# Editing a minibinder against an archaeal DUF2325 protein

A histidine stands among the hydrophobic side chains of the last helix of the target, an archaeal DUF2325 domain-containing protein. A 92-residue minibinder lies against this helix. All structures and binding outcomes here are computed, not measured.

Target sequence: MKKAKFLKLRKKPKIAFIGGLDRLEQHYKEVSKSLGCELYYHNGKGKEDRIRKIVRKCDLVFCPVNINSHNACMTAKKICKKYNKPCIFLKSSSVSSFRRVLIHSILVRPTLP

Starting binder: NDEDDDDEEEFFRANYPGESPEMRSLIKDILSKLLSFDSDSPEFTELLYLARRVIQKLKKEKNPPEARERIRSFRTIPEKEAIKILRRILSQ

Initially, binder F12 and L31 meet that histidine, target H104, while binder helices 2 and 3 cover target I103, I106 and L107. Each design edits the current lead, beginning with this binder.

## D6E+L34V+F37T+I55V

The predicted effect of D6E+L34V+F37T+I55V is positive, making this the current lead. In helix 2, V34 keeps target I103 but releases L107. In helix 3, V55 only grazes L107, while neighbouring Q56 gains a hydrogen bond to its backbone. Smaller side chains may let the helix settle closer. Positions 6 and 37 contribute little contact before or after.

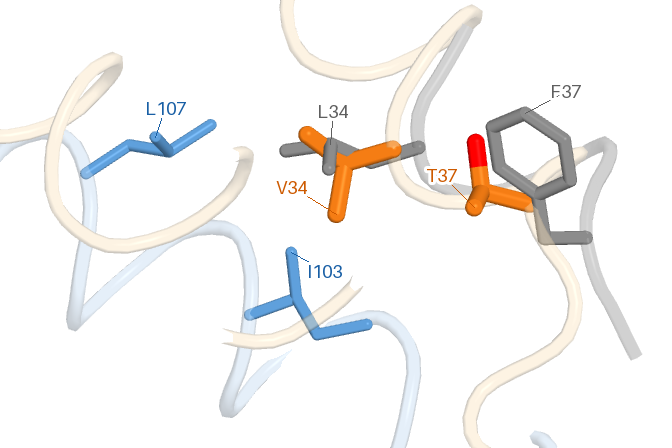
L34V and F37T near target I103 and L107, with old side chains gray, new ones orange and target residues blue. Throughout, dashed lines are the polar contacts of just the one model drawn; the text goes by what most predictions agree on, which may be fewer bonds.

## E8V+L35E

Compared with the current lead, E8V+L35E shows a large loss of predicted affinity. Both original residues touch target R100, with E8 forming a salt bridge from helix 1. The variant has no reliable pose, so whether E35 could replace that bridge is unclear.

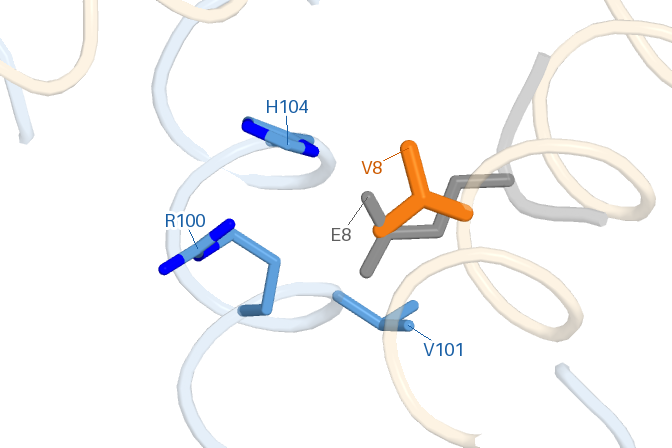
E8V beside target R100, V101 and H104.

## E8I+F12M+L48I+R52Q

Where E8I+F12M+L48I+R52Q is made, modelled affinity falls sharply. In helix 3, R52 hydrogen-bonds to the backbone of target I106, R109 and L112; the shorter, neutral glutamine reaches only I106. I48 packs more loosely and I8 loses target R100, although M12 retains H104. Losing several anchors plausibly explains the drop.

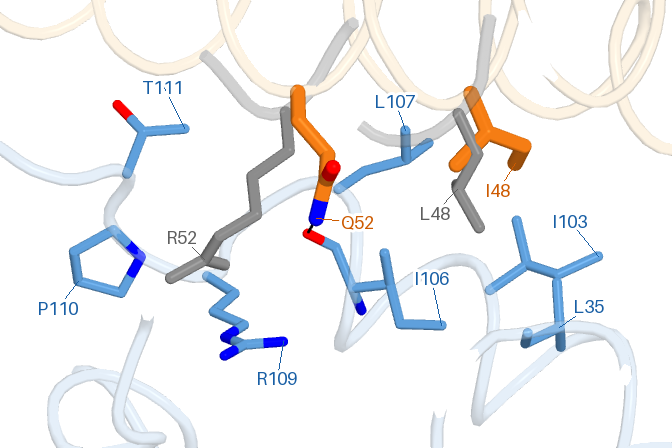
R52Q and L48I near target I103, I106 and R109.

## F12T+Y49D+A51V+V55W

Swapping in F12T+Y49D+A51V+V55W is expected to leave a far weaker binder. T12 loses target H104, and D49 gives up the tyrosine's contacts with target R10, L35 and I106. V51 gains packing against target L107, but bulky W55 still only brushes it. The pose shifts, perhaps because two aromatic supports are gone.

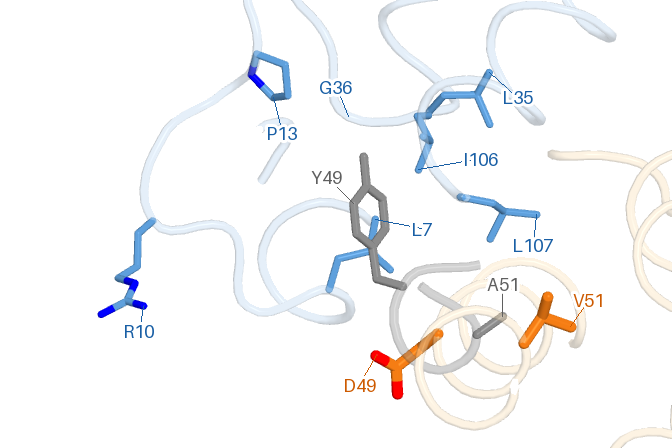
Y49D and A51V near target R10, I106 and L107.

## D7Q+F11V+I30W+V34M

The modelled effect of D7Q+F11V+I30W+V34M is negative. Q7 trades a salt bridge with target K91 for backbone hydrogen bonds, and V11 still touches target I88. In helix 2, W30 loses target L107 while M34 moves onto it from I103. These mixed changes identify no single cause.

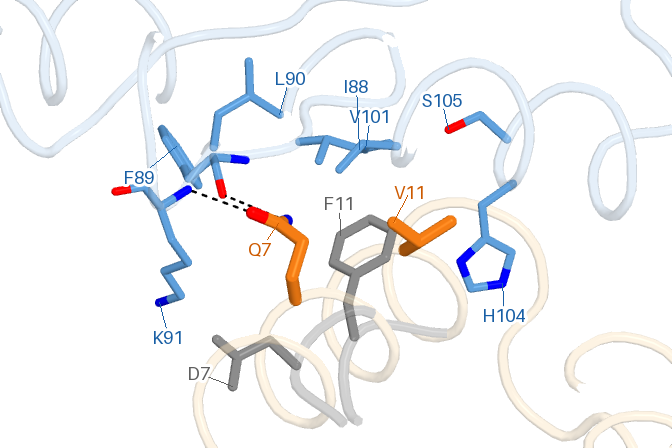
D7Q and F11V near target I88, K91 and H104.

## I27E+F44V+A51E+R52P

Relative to the current lead, I27E+F44V+A51E+R52P loses much of its predicted affinity, and no dependable pose emerges. The edits put charges where the binder meets hydrophobic target V108 and L107, and shrink the side chain against target L35. Proline removes R52's hydrogen bonds and probably distorts helix 3.

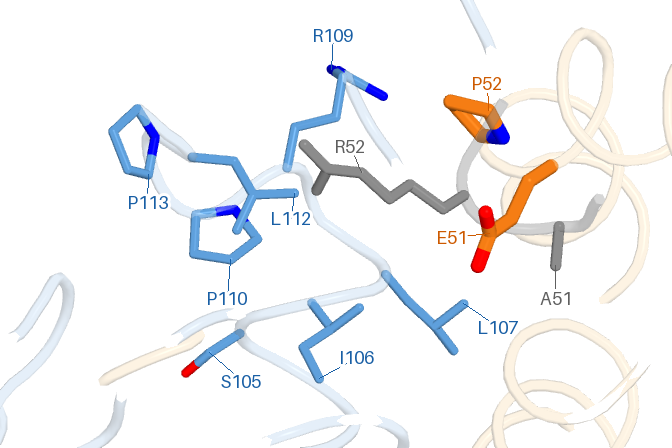
R52P and A51E near target I106, L107 and R109.

## L31F+L35F

With L31F+L35F, computed affinity slips. Binder L31 spans target I103, H104 and L107, whereas F31 keeps only L107. F35 leaves target R100 for H104 and L107. Two rings one helical turn apart may crowd this surface, since the pose shifts and binder F12 loses H104.

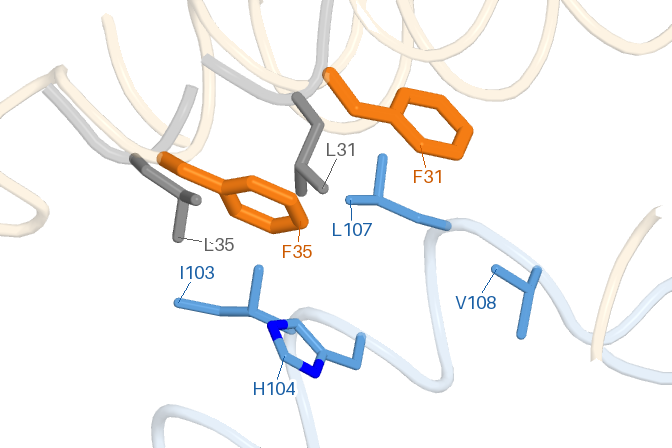
L31F and L35F near target H104 and L107, with the old binder laid onto the new pose.

## L35R+R52V

Introducing L35R+R52V is predicted to weaken binding greatly. R35 hydrogen-bonds to the backbone of target R100 but brings two positive charges together. V52 touches target L107 and cannot supply arginine's hydrogen bonds. The pose shifts, and either edit could be responsible.

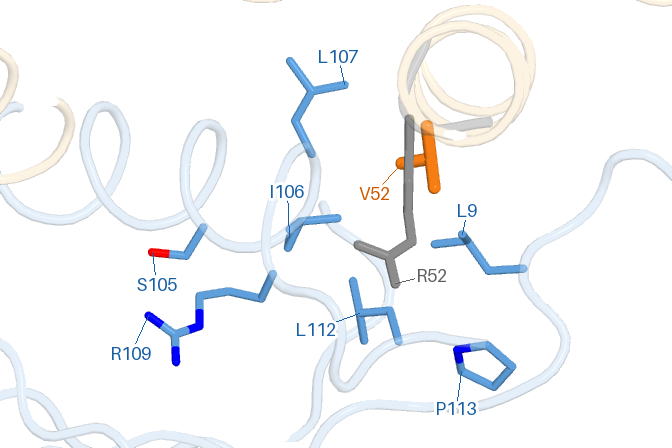
R52V near target I106, R109 and L112.

## E8V+T45M+K59M+R88E

The computed effect of E8V+T45M+K59M+R88E is positive, and it becomes the current lead. In helix 3, T45 only skims target S34, whereas the longer, hydrophobic M45 packs against target L35. V8 loses the salt bridge to target R100 but keeps touching it. M59 surrenders a hydrogen bond to target V108 as binder V55 gains packing there, and position 88 stays off the interface. Added hydrophobic contact may outweigh the polar losses.

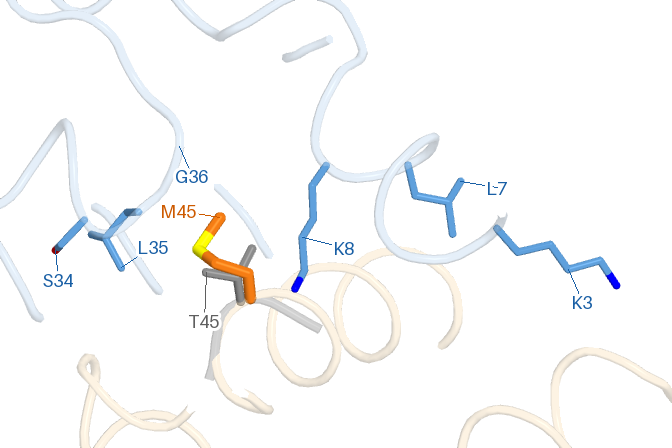
T45M near target S34, L35 and G36.

## F12M+N15Y+L31N+L48F

Against the current lead, F12M+N15Y+L31N+L48F shows a steep loss of expected affinity, with no trustworthy pose. Polar asparagine replaces a leucine covering target I103 and L107, and a rigid ring replaces the leucine against target L35 and I106. Both are plausible misfits, but the contacts with target H104 and R109 at positions 12 and 15 are also at risk.

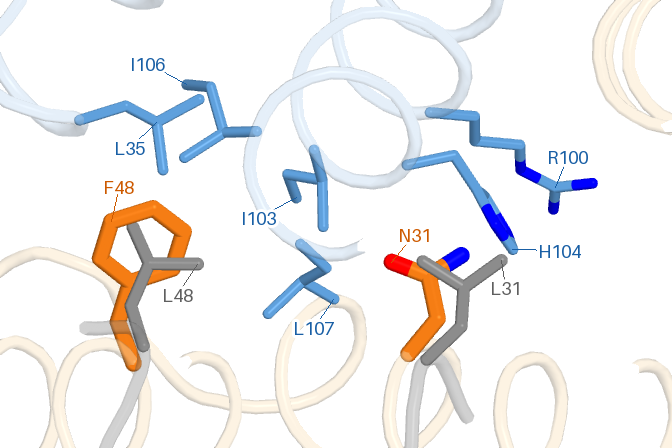
L31N and L48F near target I103, I106 and L107.

## L31F+L35E

Where L31F+L35E is made, predicted affinity climbs, giving a new current lead. F31 now lies across target R100, I103 and H104, and E35 replaces leucine's packing on R100 with a salt bridge. Each edit appeared earlier in a losing design, so context evidently matters: here the ring has no second phenylalanine beside it, and the glutamate has F31 as its neighbour.

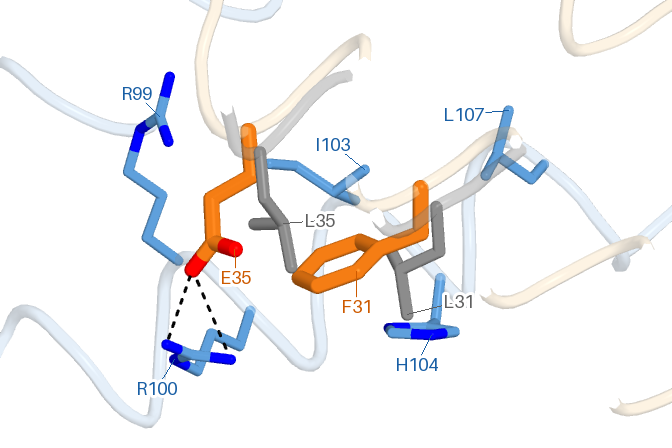
L31F and L35E near target R100, I103 and H104.

## E6D+E35M+M45F+L48K

Substituting E6D+E35M+M45F+L48K yields a much weaker binder in the model. D6 keeps the salt bridge to target K91, but neutral M35 cannot keep the one to R100. F45 and K48 both leave target L35, and the lysine brings a charge against hydrophobic target L107. These losses probably compound.

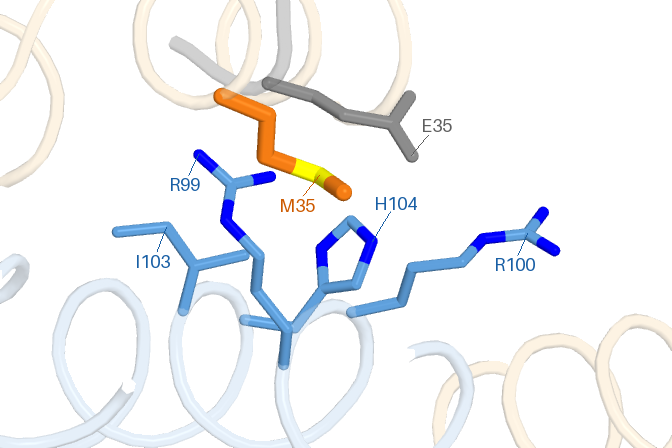
E35M beside target R99, R100 and I103.

## Y16Q+F31A+M45L+N63D

The predicted effect of Y16Q+F31A+M45L+N63D is neutral, so the current lead stands. Loop residue Q16 loses a hydrogen bond to target V108 but keeps touching it, L45 retains target L35, and position 63 makes no steady contact. A31 touches only target H104, yet binder E35 gains packing on R100, which may compensate. The ring appears dispensable here.

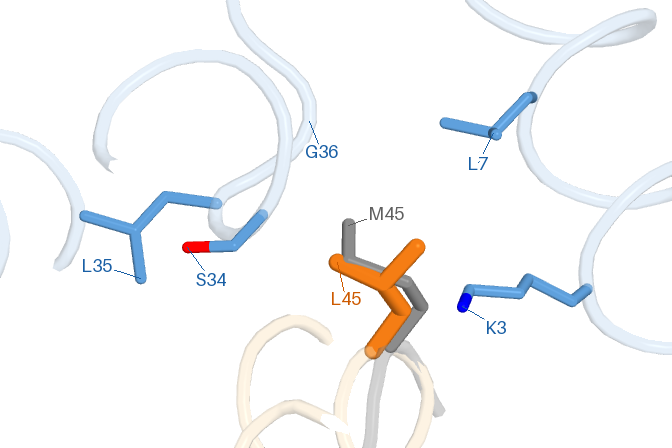
M45L near target L35 and G36.

## F31L+E43W

Compared with the current lead, F31L+E43W suffers a large drop in modelled affinity and has no reliable pose. Bulky tryptophan may not fit where E43 grazes target K3. However, the design also restores the combination of binder V8, L31 and E35 that lost its pose earlier, so neither edit can be singled out.

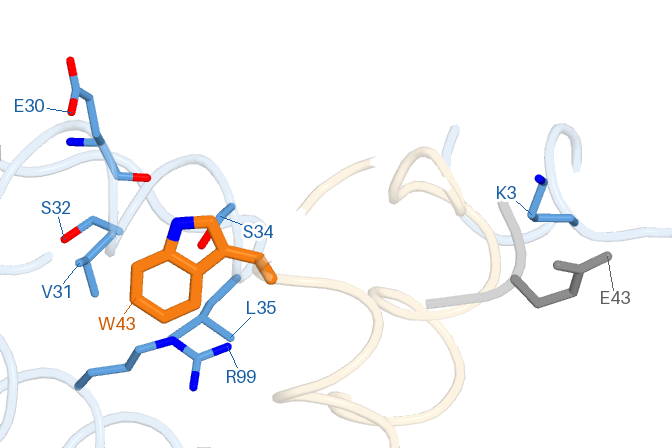
E43W near target K3 and S34, with the variant laid onto the earlier design's pose.

## E46L+Y49H+R52K+Q56Y

With E46L+Y49H+R52K+Q56Y, expected affinity falls steeply. K52 preserves all three of arginine's backbone partners, and position 46 remains off the interface. H49, however, loses target L7, and Y56 loses glutamine's hydrogen bonds to the backbone of target L107 and R109. Keeping the bonds at position 52 is apparently not enough.

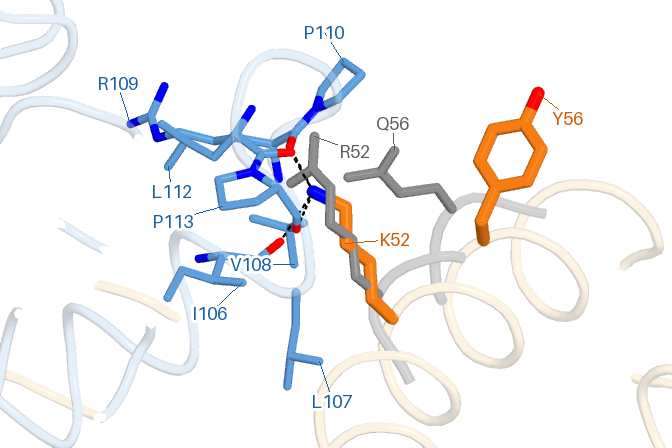
R52K and Q56Y near target I106, L107 and R109.

## D7F+R24K+F44V+E46Q

Swapping in D7F+R24K+F44V+E46Q is predicted to leave a weaker binder. D7 hydrogen-bonds to target K91, S92 and S97; phenylalanine cannot, and rests on V101 and H104 instead. V44 only brushes target L35, while positions 24 and 46 have little contact to lose. The new packing seems not to repay these losses.

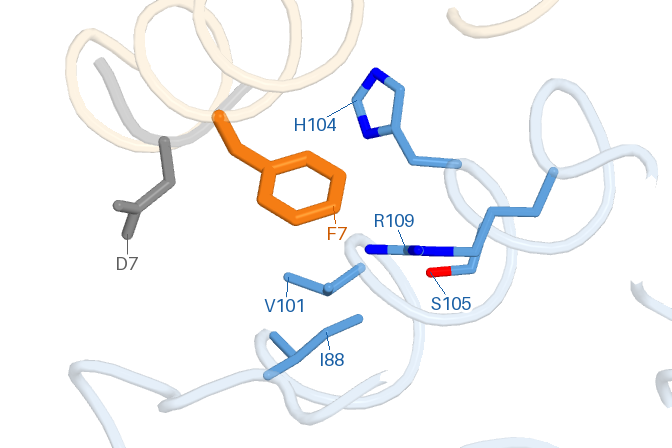
D7F near target V101 and H104, with the old binder laid onto the new pose.

## The resulting binder

The best design carries D6E+L34V+F37T+I55V, E8V+T45M+K59M+R88E and L31F+L35E. It is predicted to bind far better than the starting binder, with a confidently modelled interface.

Final binder: NDEDDEDVEEFFRANYPGESPEMRSLIKDIFSKVESTDSDSPEFMELLYLARRVVQKLMKEKNPPEARERIRSFRTIPEKEAIKILREILSQ

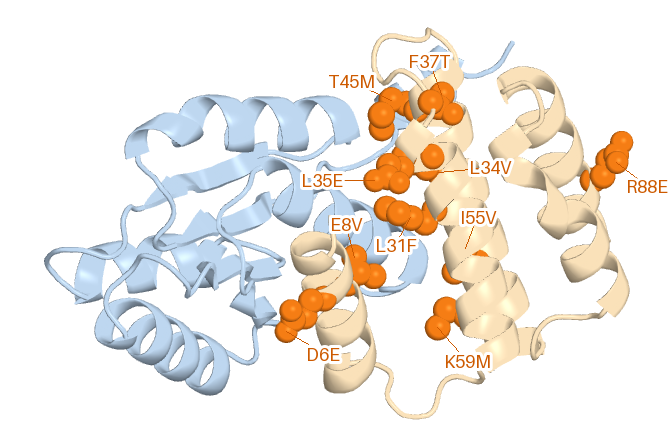
The final complex, with the target pale blue, the binder pale orange and side chains that differ from the start as orange spheres.

## What the target wants

The predictions favor a hydrophobic centre with polar anchors around it, although no edit is tested alone. Binder F11, F12, I27, I30, F31 and V34 cover target I103, H104, L107 and V108, with valines sufficient at 34 and 55. F44, L48 and methionine or leucine at 45 cover target L35, and Y49 meets target L7.

At the end of the target helix, the predictions favor R52 and Q56, which donate hydrogen bonds to exposed backbone. Near target K91, the neighbouring serines and R100, they favor acidic residues at binder positions 4 to 7, and at 35 when paired with F31.

The models argue against charges on the hydrophobic centre, a positive residue facing target R100, paired rings at 31 and 35, and side chains at 52 or 56 that give up the backbone hydrogen bonds.